The binder covers a patch of strands and loops on a hexapeptide-repeat transferase from Desulfopila aestuarii, whose sequence here may be a single domain. The strands offer mostly nonpolar side chains, and the surrounding loops carry many charged ones.

Target sequence: MADVEVRGAVIGLRSVIGAGTTINDSVLMGNDYYGTENNDGKRIPPGIGRNCHIEKAIIDKNVSIGDNCYVSPEGKTDGDFSLFCIRDGVIVIPKGTIIAAGTTL

Starting binder, a 91-residue minibinder: SSSVKVYLEALISALEMFMEEIEDSGKYRPEISAILALVRMIRKSKHAKELGPILKKIENAIKYFKKNGDIKDARDFFKEMIREAEKKLKQ

A model of the two together, with the target as the first chain:
């Protein structure tokens, strides 16, 4: 977790967080395993990439978030979205979800 | 409701991770912190009343485990809480 800023957040077991990432007022449930390189290279390992901003979020287990992502309920109302939902001003990313690098939720 | 479903699924995931980790490594403190943080978030939601009974049972089980340290009892309590949450998902 070098060069990671965390405030008001809980970081679960086997969480991987890239440098430059800020996590505020969030719960990261952690991962069942550390990310492993697989033979086909199809998926980002579980974890959060570099230079992300995450706030007011529940990130369920085994979620993969690429570099340069912005995760915040700011400016949105409660509802269902394709990769996540918002409940009571909290963004919830379901288990196993993959968020591509450079995504603003 | 879909909001209740989301919260129950998150609770089940957190409880499952606790049960898996206690069996594999015996380390469980981050999992307890995650469960309690999730309980606190849900209690601040508009669904606090509906989910109150299961949240209270979870909090009581954690309090009992912290006081007594019996890993086997904690596993049994959380298995029952998962079953209760799964039943509520089907309502």
């Amino acid at each position: 977790m070098a060069d990671v800023e965390v405030r008001g957040a809980v970081i679960g077991l086997r969480s991987v967080i890239g440098a430059g990432t800020t996590i505020n007022d969030s719960v990261l449930m952690g991962n069942d395993y550390y990310g492993t390189e697989n033979n086909d290279g199809k998926r980002i390992p579980p974890g959060i990439g570099r230079n992300c901003h995450i706030e007011k979020a529940i990130i369920d287990k085994n979620v993969s978030i690429g570099d340069n992502c912005y995760v915040s309920p700011e400016g949105k109302t409660d509802g269902d979205f394709s990769l996540f939902c918002i409940r009571d001003g909290v963004i919830v990313i379901p288990k196993g979800t993959i968020i591509a690098a450079g995504t603003t939720l | 409701s879909s909001s209740v479903k989301v919260y129950l699924e998150a609770l089940i995931s957190a409880l499952e991770m606790f049960m898996e980790e206690i069996e594999d490594s015996g380390k469980y403190r981050p999992e307890i912190s995650a469960i309690l943080a999730l309980v606190r978030m849900i209690r601040k939601s508009k669904h606090a009343k509906e989910l109150g009974p299961i949240l209270k049972k979870i909090e009581n089980a954690i309090k009992y485990f912290k006081k007594n340290g019996d890993i086997k009892d904690a596993r049994d309590f959380f298995k029952e809480m998962i079953r209760e949450a799964e039943k509520k998902l089907k309502q």

The binder's first helix runs from target Arg87 and Asp88, past Asp60 and Lys61, to Leu13 and Arg14. Its second returns across target Val10, Val27 and Ile58. All structures and binding effects are computed estimates, untested by experiment. Each mutant is compared with the working design, the best one up to that point.

## S13Q+K27R+S45M

Binder Ser13 hydrogen-bonds to target Asp60, Lys27 grazes target Leu13, and Ser45 rests against target Asp88. In the model, these mutations render the binder less sticky toward the target. No reliable pose emerges. Longer side chains may not fit where the serines sit, but the three effects cannot be separated.

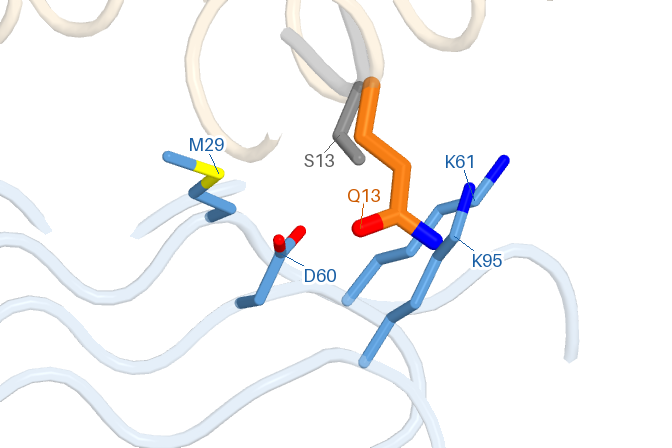
S13Q, overlaid on the earlier design's pose near target Asp60 and Lys61, with the old side chain gray, the new one orange and target residues blue. Dashes in these pictures mark polar contacts in a single prediction; the description keeps to bonds found in a majority of the models.

## A10P

Binder Ala10, in the first helix, only brushes target Met29 and Asp60. Predicted recognition of the target is greatly improved, and the mutant becomes the working design. Pro10 packs against target Ile58, as binder Tyr7 now does, and binder Ala37 reaches target Val27, although Ser2 loses its hydrogen bond to target Arg87. The compact ring probably fills a nonpolar gap, outweighing proline's usual cost in a helix.

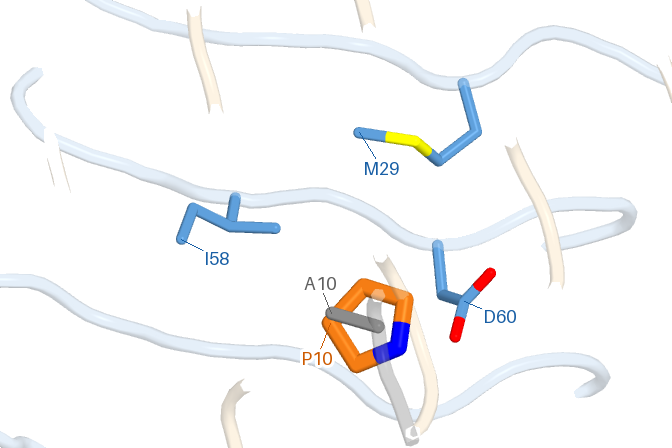
A10P beside target Met29, Ile58 and Asp60.

## E16K+M17F+P30M

Binder Glu16 skims target Lys61, Met17 lies against target Gly30, Asn31 and Lys61, and Pro30 contacts target Leu13. With these mutations, the binder may well bind far less avidly, according to the prediction. The model cannot place it with confidence. A positive charge near Lys61 or a rigid ring replacing the flexible methionine could be responsible.

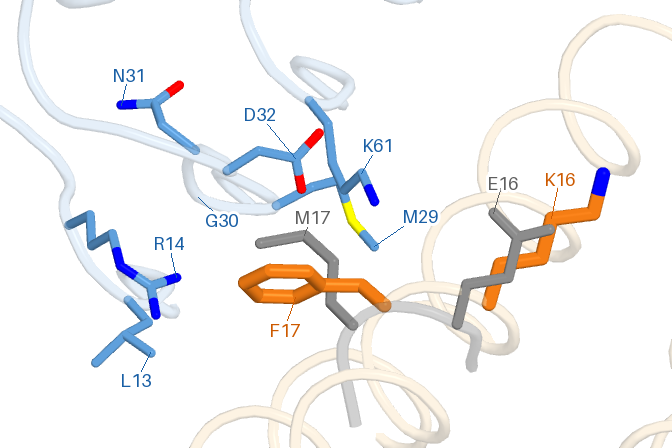
M17F and E16K near target Met29, Gly30, Asn31, Asp32 and Lys61.

## V6E+E9G+K46P

Binder Val6 nestles against target Cys85, Arg87 and Val92, Glu9 has marginal contact with target Asp60, and Lys46 leans on target Asp88. Following these mutations, the modelled complex shows severely impaired binding and an uncertain arrangement. Glutamate would bring charge onto a largely nonpolar spot, glycine could loosen the helix, and proline could distort the loop.

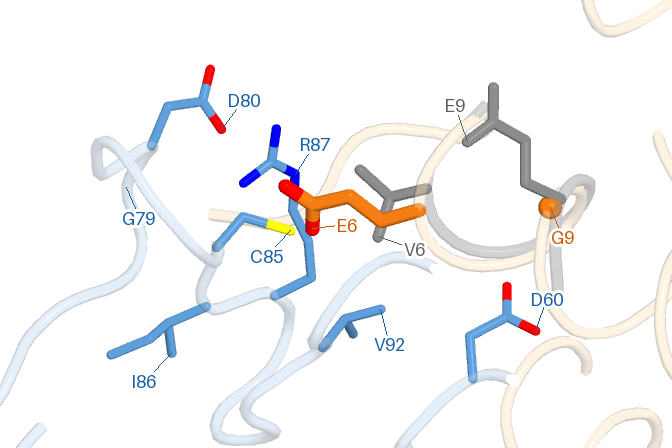
V6E and E9G, overlaid on the earlier design's pose near target Asp60, Cys85, Arg87 and Val92.

## E16Q+E20K+K46R

Binder Glu16 lies at the edge of target Lys61, Glu20 sits near the like-charged target Asp32, and Lys46 contacts target Asp88. The mutant is predicted to bind about as well as the working design, which is retained. Gln16 remains peripheral, Lys20 finds no steady partner, and Arg46 forms salt bridges with target Asp78 and Asp88. Binder Glu31 loses its hydrogen bond to the target Leu13 backbone. Better charge matching brings no net gain, perhaps because water competes for these rim sites.

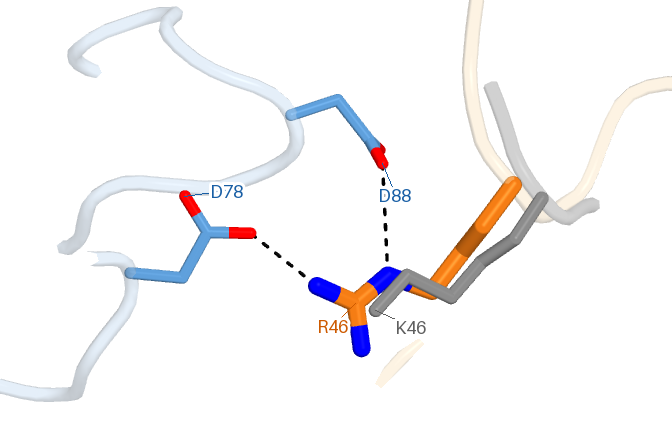
K46R beside target Asp78 and Asp88.

## M17T

Binder Met17 stretches along target Gly30, Asn31 and Lys61. In the model, M17T renders the binder much less sticky. Thr17 hydrogen-bonds to Lys61 but gives up the packing, and the second helix loses contacts with target Leu13 and Val27. A short, branched side chain seems unable to cover this loop as methionine does.

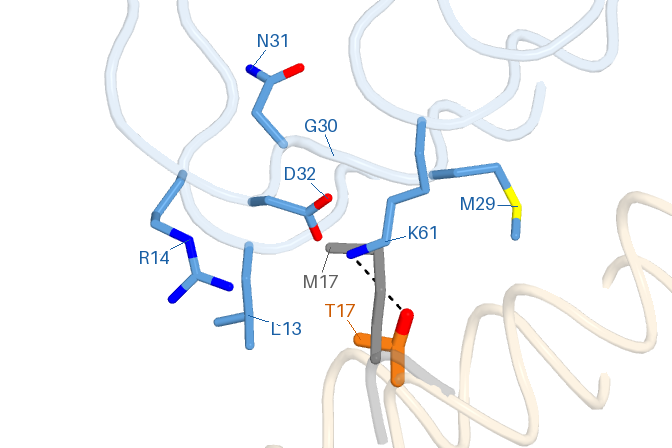
M17T near target Gly30, Asn31 and Lys61.

## Y7N+K27R+A34S

Binder Tyr7 packs against target Ile58 and Arg87 and hydrogen-bonds to Asp88 and the Arg87 backbone. Binder Lys27 grazes target Leu13, and Ala34 just reaches target Val10 and Val27. Predicted recognition is far poorer than in the working design, with no dependable pose. Losing the aromatic ring is a plausible cause, though a hydroxyl facing the valines may also hurt.

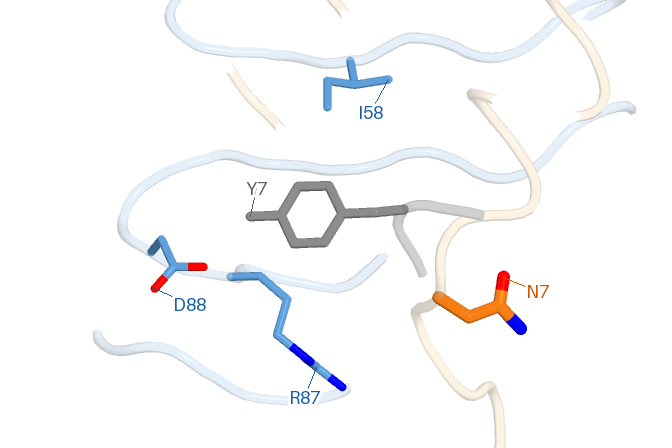
Y7N, overlaid on the earlier design's pose near target Ile58, Arg87 and Asp88.

## S13D+E20N+L38Y

Binder Ser13 hydrogen-bonds to target Asp60 and touches Lys61, Glu20 lies near target Asp32, and Leu38 sits on target Met29 and Ile58. The prediction suggests that this binder may well bind much less avidly. Its placement is unresolved. Asp13 would face another carboxylate, and Tyr38 may be too large for the leucine's space.

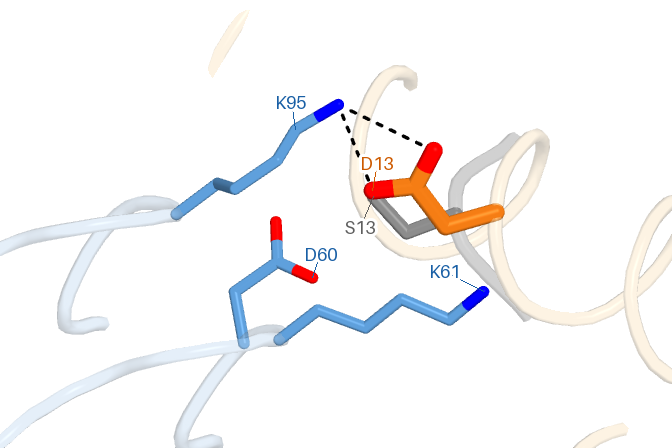
S13D near target Asp60, Lys61 and Lys95.

## Y7F

Binder Tyr7 combines packing on target Ile58 and Arg87 with hydrogen bonds to Arg87 and Asp88. Following Y7F, the complex shows improved predicted binding, and the mutation is carried forward. Phe7 keeps the packing and adds target Val92. Binder Ser3 and Ser45 now hydrogen-bond to Arg87 and Asp88 respectively, while the second helix shifts some contacts. The ring appears to be what matters, with neighbors able to satisfy the hydroxyl's former partners.

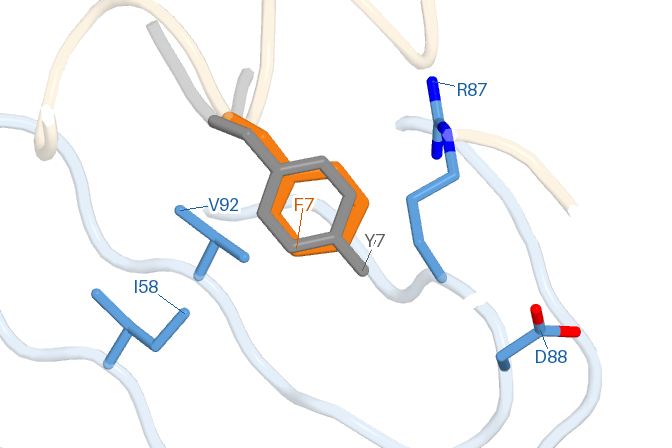
Y7F among target Ile58, Arg87, Asp88 and Val92.

## V6P

Binder Val6 contacts target Cys85, Arg87 and Val92. The V6P mutant is expected to bind about as well as the working design, so valine stays. Pro6 touches the same residues, with small changes in nearby hydrogen bonds. The two side chains are similar in size, and proline is usually tolerated near the start of a helix.

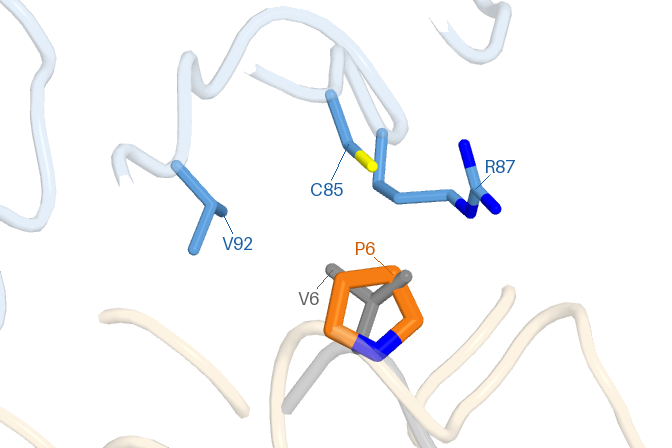
V6P against target Cys85, Arg87 and Val92.

## M17T with Phe7 present

Binder Met17 now covers target Met29 as well as Gly30, Asn31 and Lys61. In this background, M17T renders the modelled binder less sticky. Thr17 again trades its packing for a hydrogen bond to Lys61. New bonds from binder Ser1 to target Asp80 and from Ser13 to target Lys95 apparently do not repay the lost coverage.

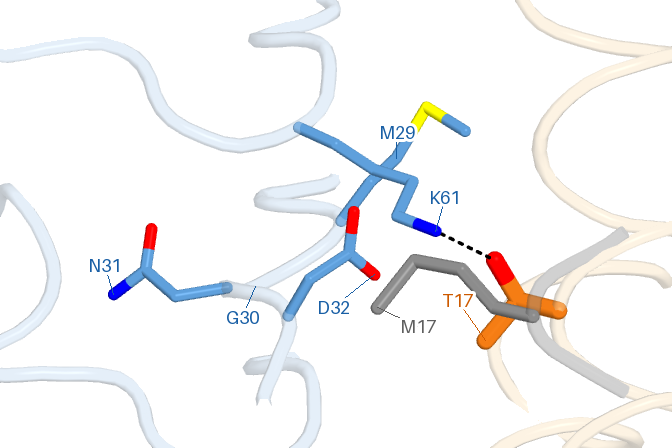
M17T near target Met29, Gly30, Asn31 and Lys61.

## S3Y+M17T+A37G

Binder Ser3 hydrogen-bonds to target Arg87, Met17 spans the target's Met29 loop and Lys61, and Ala37 rests on target Val10. Predicted recognition is poorer than in the working design. Tyr3 packs against Arg87 and bonds to it through its backbone, but Thr17 keeps only a hydrogen bond to Lys61, and Gly37 has little contact with Val10. Given its showing alone, M17T could account for the decline.

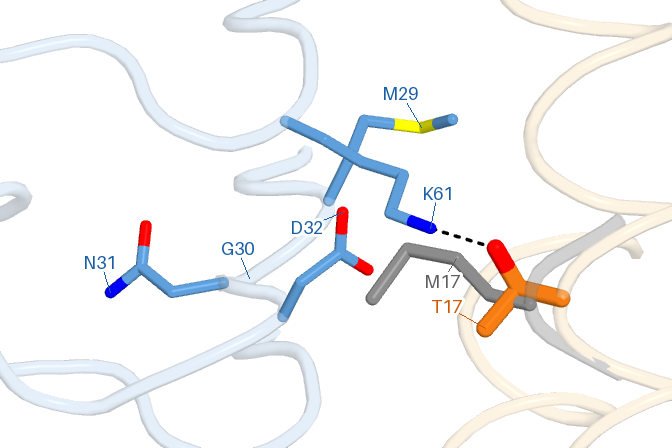
M17T beside target Met29, Gly30, Asn31, Asp32 and Lys61.

## S3Y+P30V+A34V

Binder Ser3 bonds to target Arg87, Pro30 touches target Leu13, and Ala34 falls just short of packing on target Val10 and Val27. With these mutations, the binder may well bind more avidly, as predicted, and all three are kept. Tyr3 lies on Arg87 and hydrogen-bonds to target Asp78 and Asp88. Val30 covers target Gly12 and Leu13, and Val34 reaches Val10 and Met29. Fuller packing at both ends of the site is a likely explanation, though no mutation is isolated.

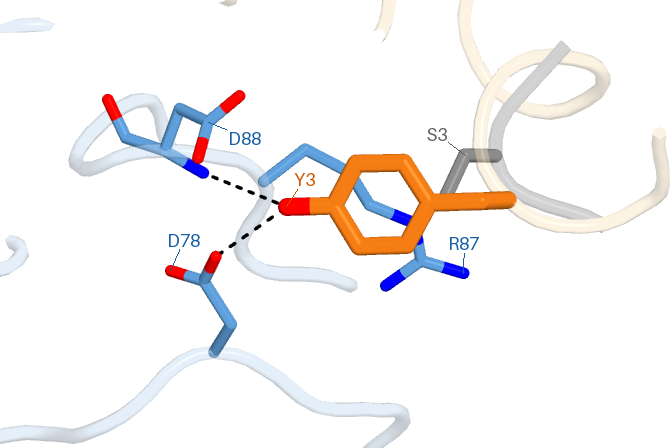
S3Y near target Asp78, Arg87 and Asp88.

## P10M

Binder Pro10 sits against target Ile58. Following P10M, the computed complex shows impaired binding. Met10 touches more of the target, including Met29, Asp60 and Val92, but binder Phe7 loses Ile58 and Val92, and Ser13 loses its bond to Asp60. The site seems to have a size optimum, with alanine underfilling it and methionine displacing its neighbors.

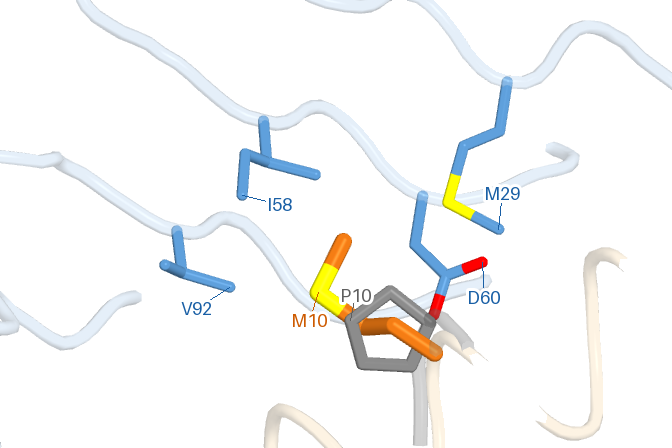
P10M among target Met29, Ile58, Asp60 and Val92.

## F7V+V34N+L38W

Binder Phe7 contacts target Ile58, Arg87 and Val92, Val34 contacts target Val10 and Met29, and Leu38 contacts Met29 and Ile58. The mutant is predicted to bind far less avidly than the working design, and no convincing complex forms. Valine could leave a cavity, asparagine could bury a polar group, and tryptophan could crowd the center.

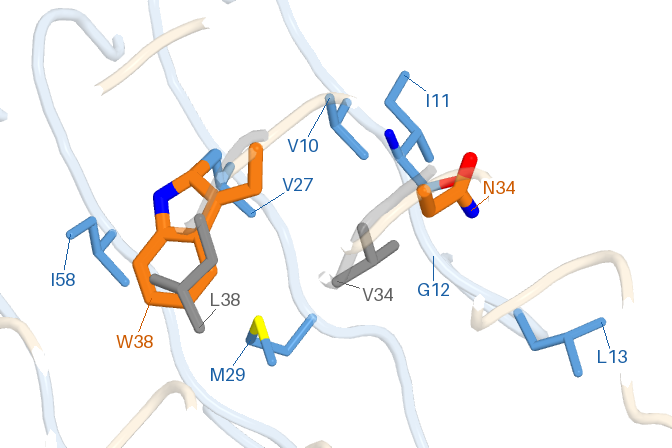
L38W and V34N over target Val10, Val27, Met29 and Ile58.

## Y3F+V6P+A37N

Binder Tyr3 packs on target Arg87 and hydrogen-bonds to Asp78 and Asp88, Val6 touches target Cys85 and Arg87, and Ala37 meets target Val10. In the model, these mutations render the binder stickier, and they are adopted. Phe3 loses the hydroxyl's bonds but packs on both Arg87 and Asp88, Pro6 restores contact with target Val92, and Asn37 stays on Val10. V6P alone was neutral in an earlier background, and the contacts do not settle where the gain comes from.

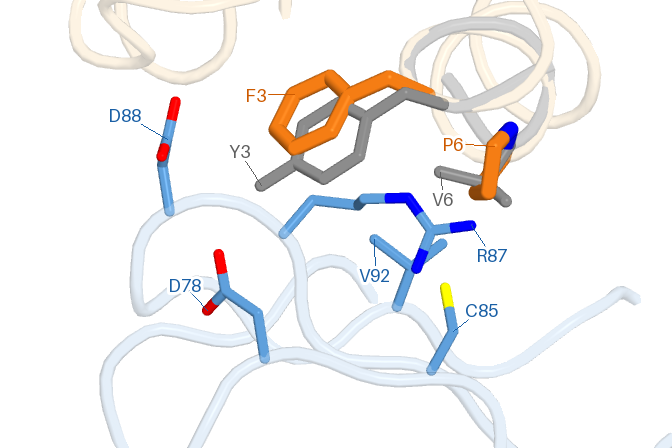
Y3F and V6P near target Asp78, Cys85, Arg87, Asp88 and Val92.

## What the target asks of a binder

The best design overall carries S3F+V6P+Y7F+A10P+P30V+A34V+A37N. It has a confidently modelled interface and is predicted to bind far better than the starting binder.

Final sequence: SSFVKPFLEPLISALEMFMEEIEDSGKYRVEISVILNLVRMIRKSKHAKELGPILKKIENAIKYFKKNGDIKDARDFFKEMIREAEKKLKQ

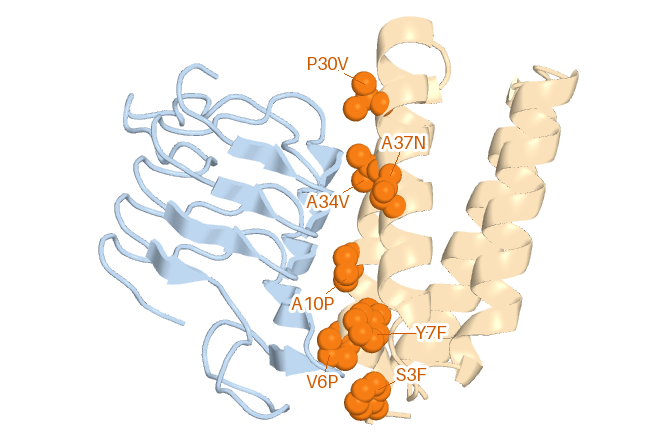
The final complex, with the target pale blue, the binder pale orange and side chains that differ from the start shown as orange spheres.

The predictions favor nonpolar side chains sized to fit the target's strands. The clearest evidence is for a compact proline at binder position 10 against target Ile58, phenylalanine at 7 over Ile58, Arg87 and Val92, and methionine rather than threonine at 17 beside Lys61. Valine and proline both suit position 6. An aromatic ring at 3 and valines at 30 and 34 have support only in combination.

In the final model, binder Leu38 and Met41 also cover target Ile58, with Met41 extending to Val90. Polar anchors remain around them: binder Ser13 to target Asp60, Glu21 to target Arg14, and the loop from Ser45 to His47 to target Asp88.

The predictions argue against trading packing for a hydrogen bond at position 17 or overfilling position 10. More tentatively, since these mutations came in groups, they disfavor acids at 6 and 13, small side chains at 7, polar ones at 34 and large aromatics at 38. Added salt bridges at the rim brought no predicted gain in the mutant that made them.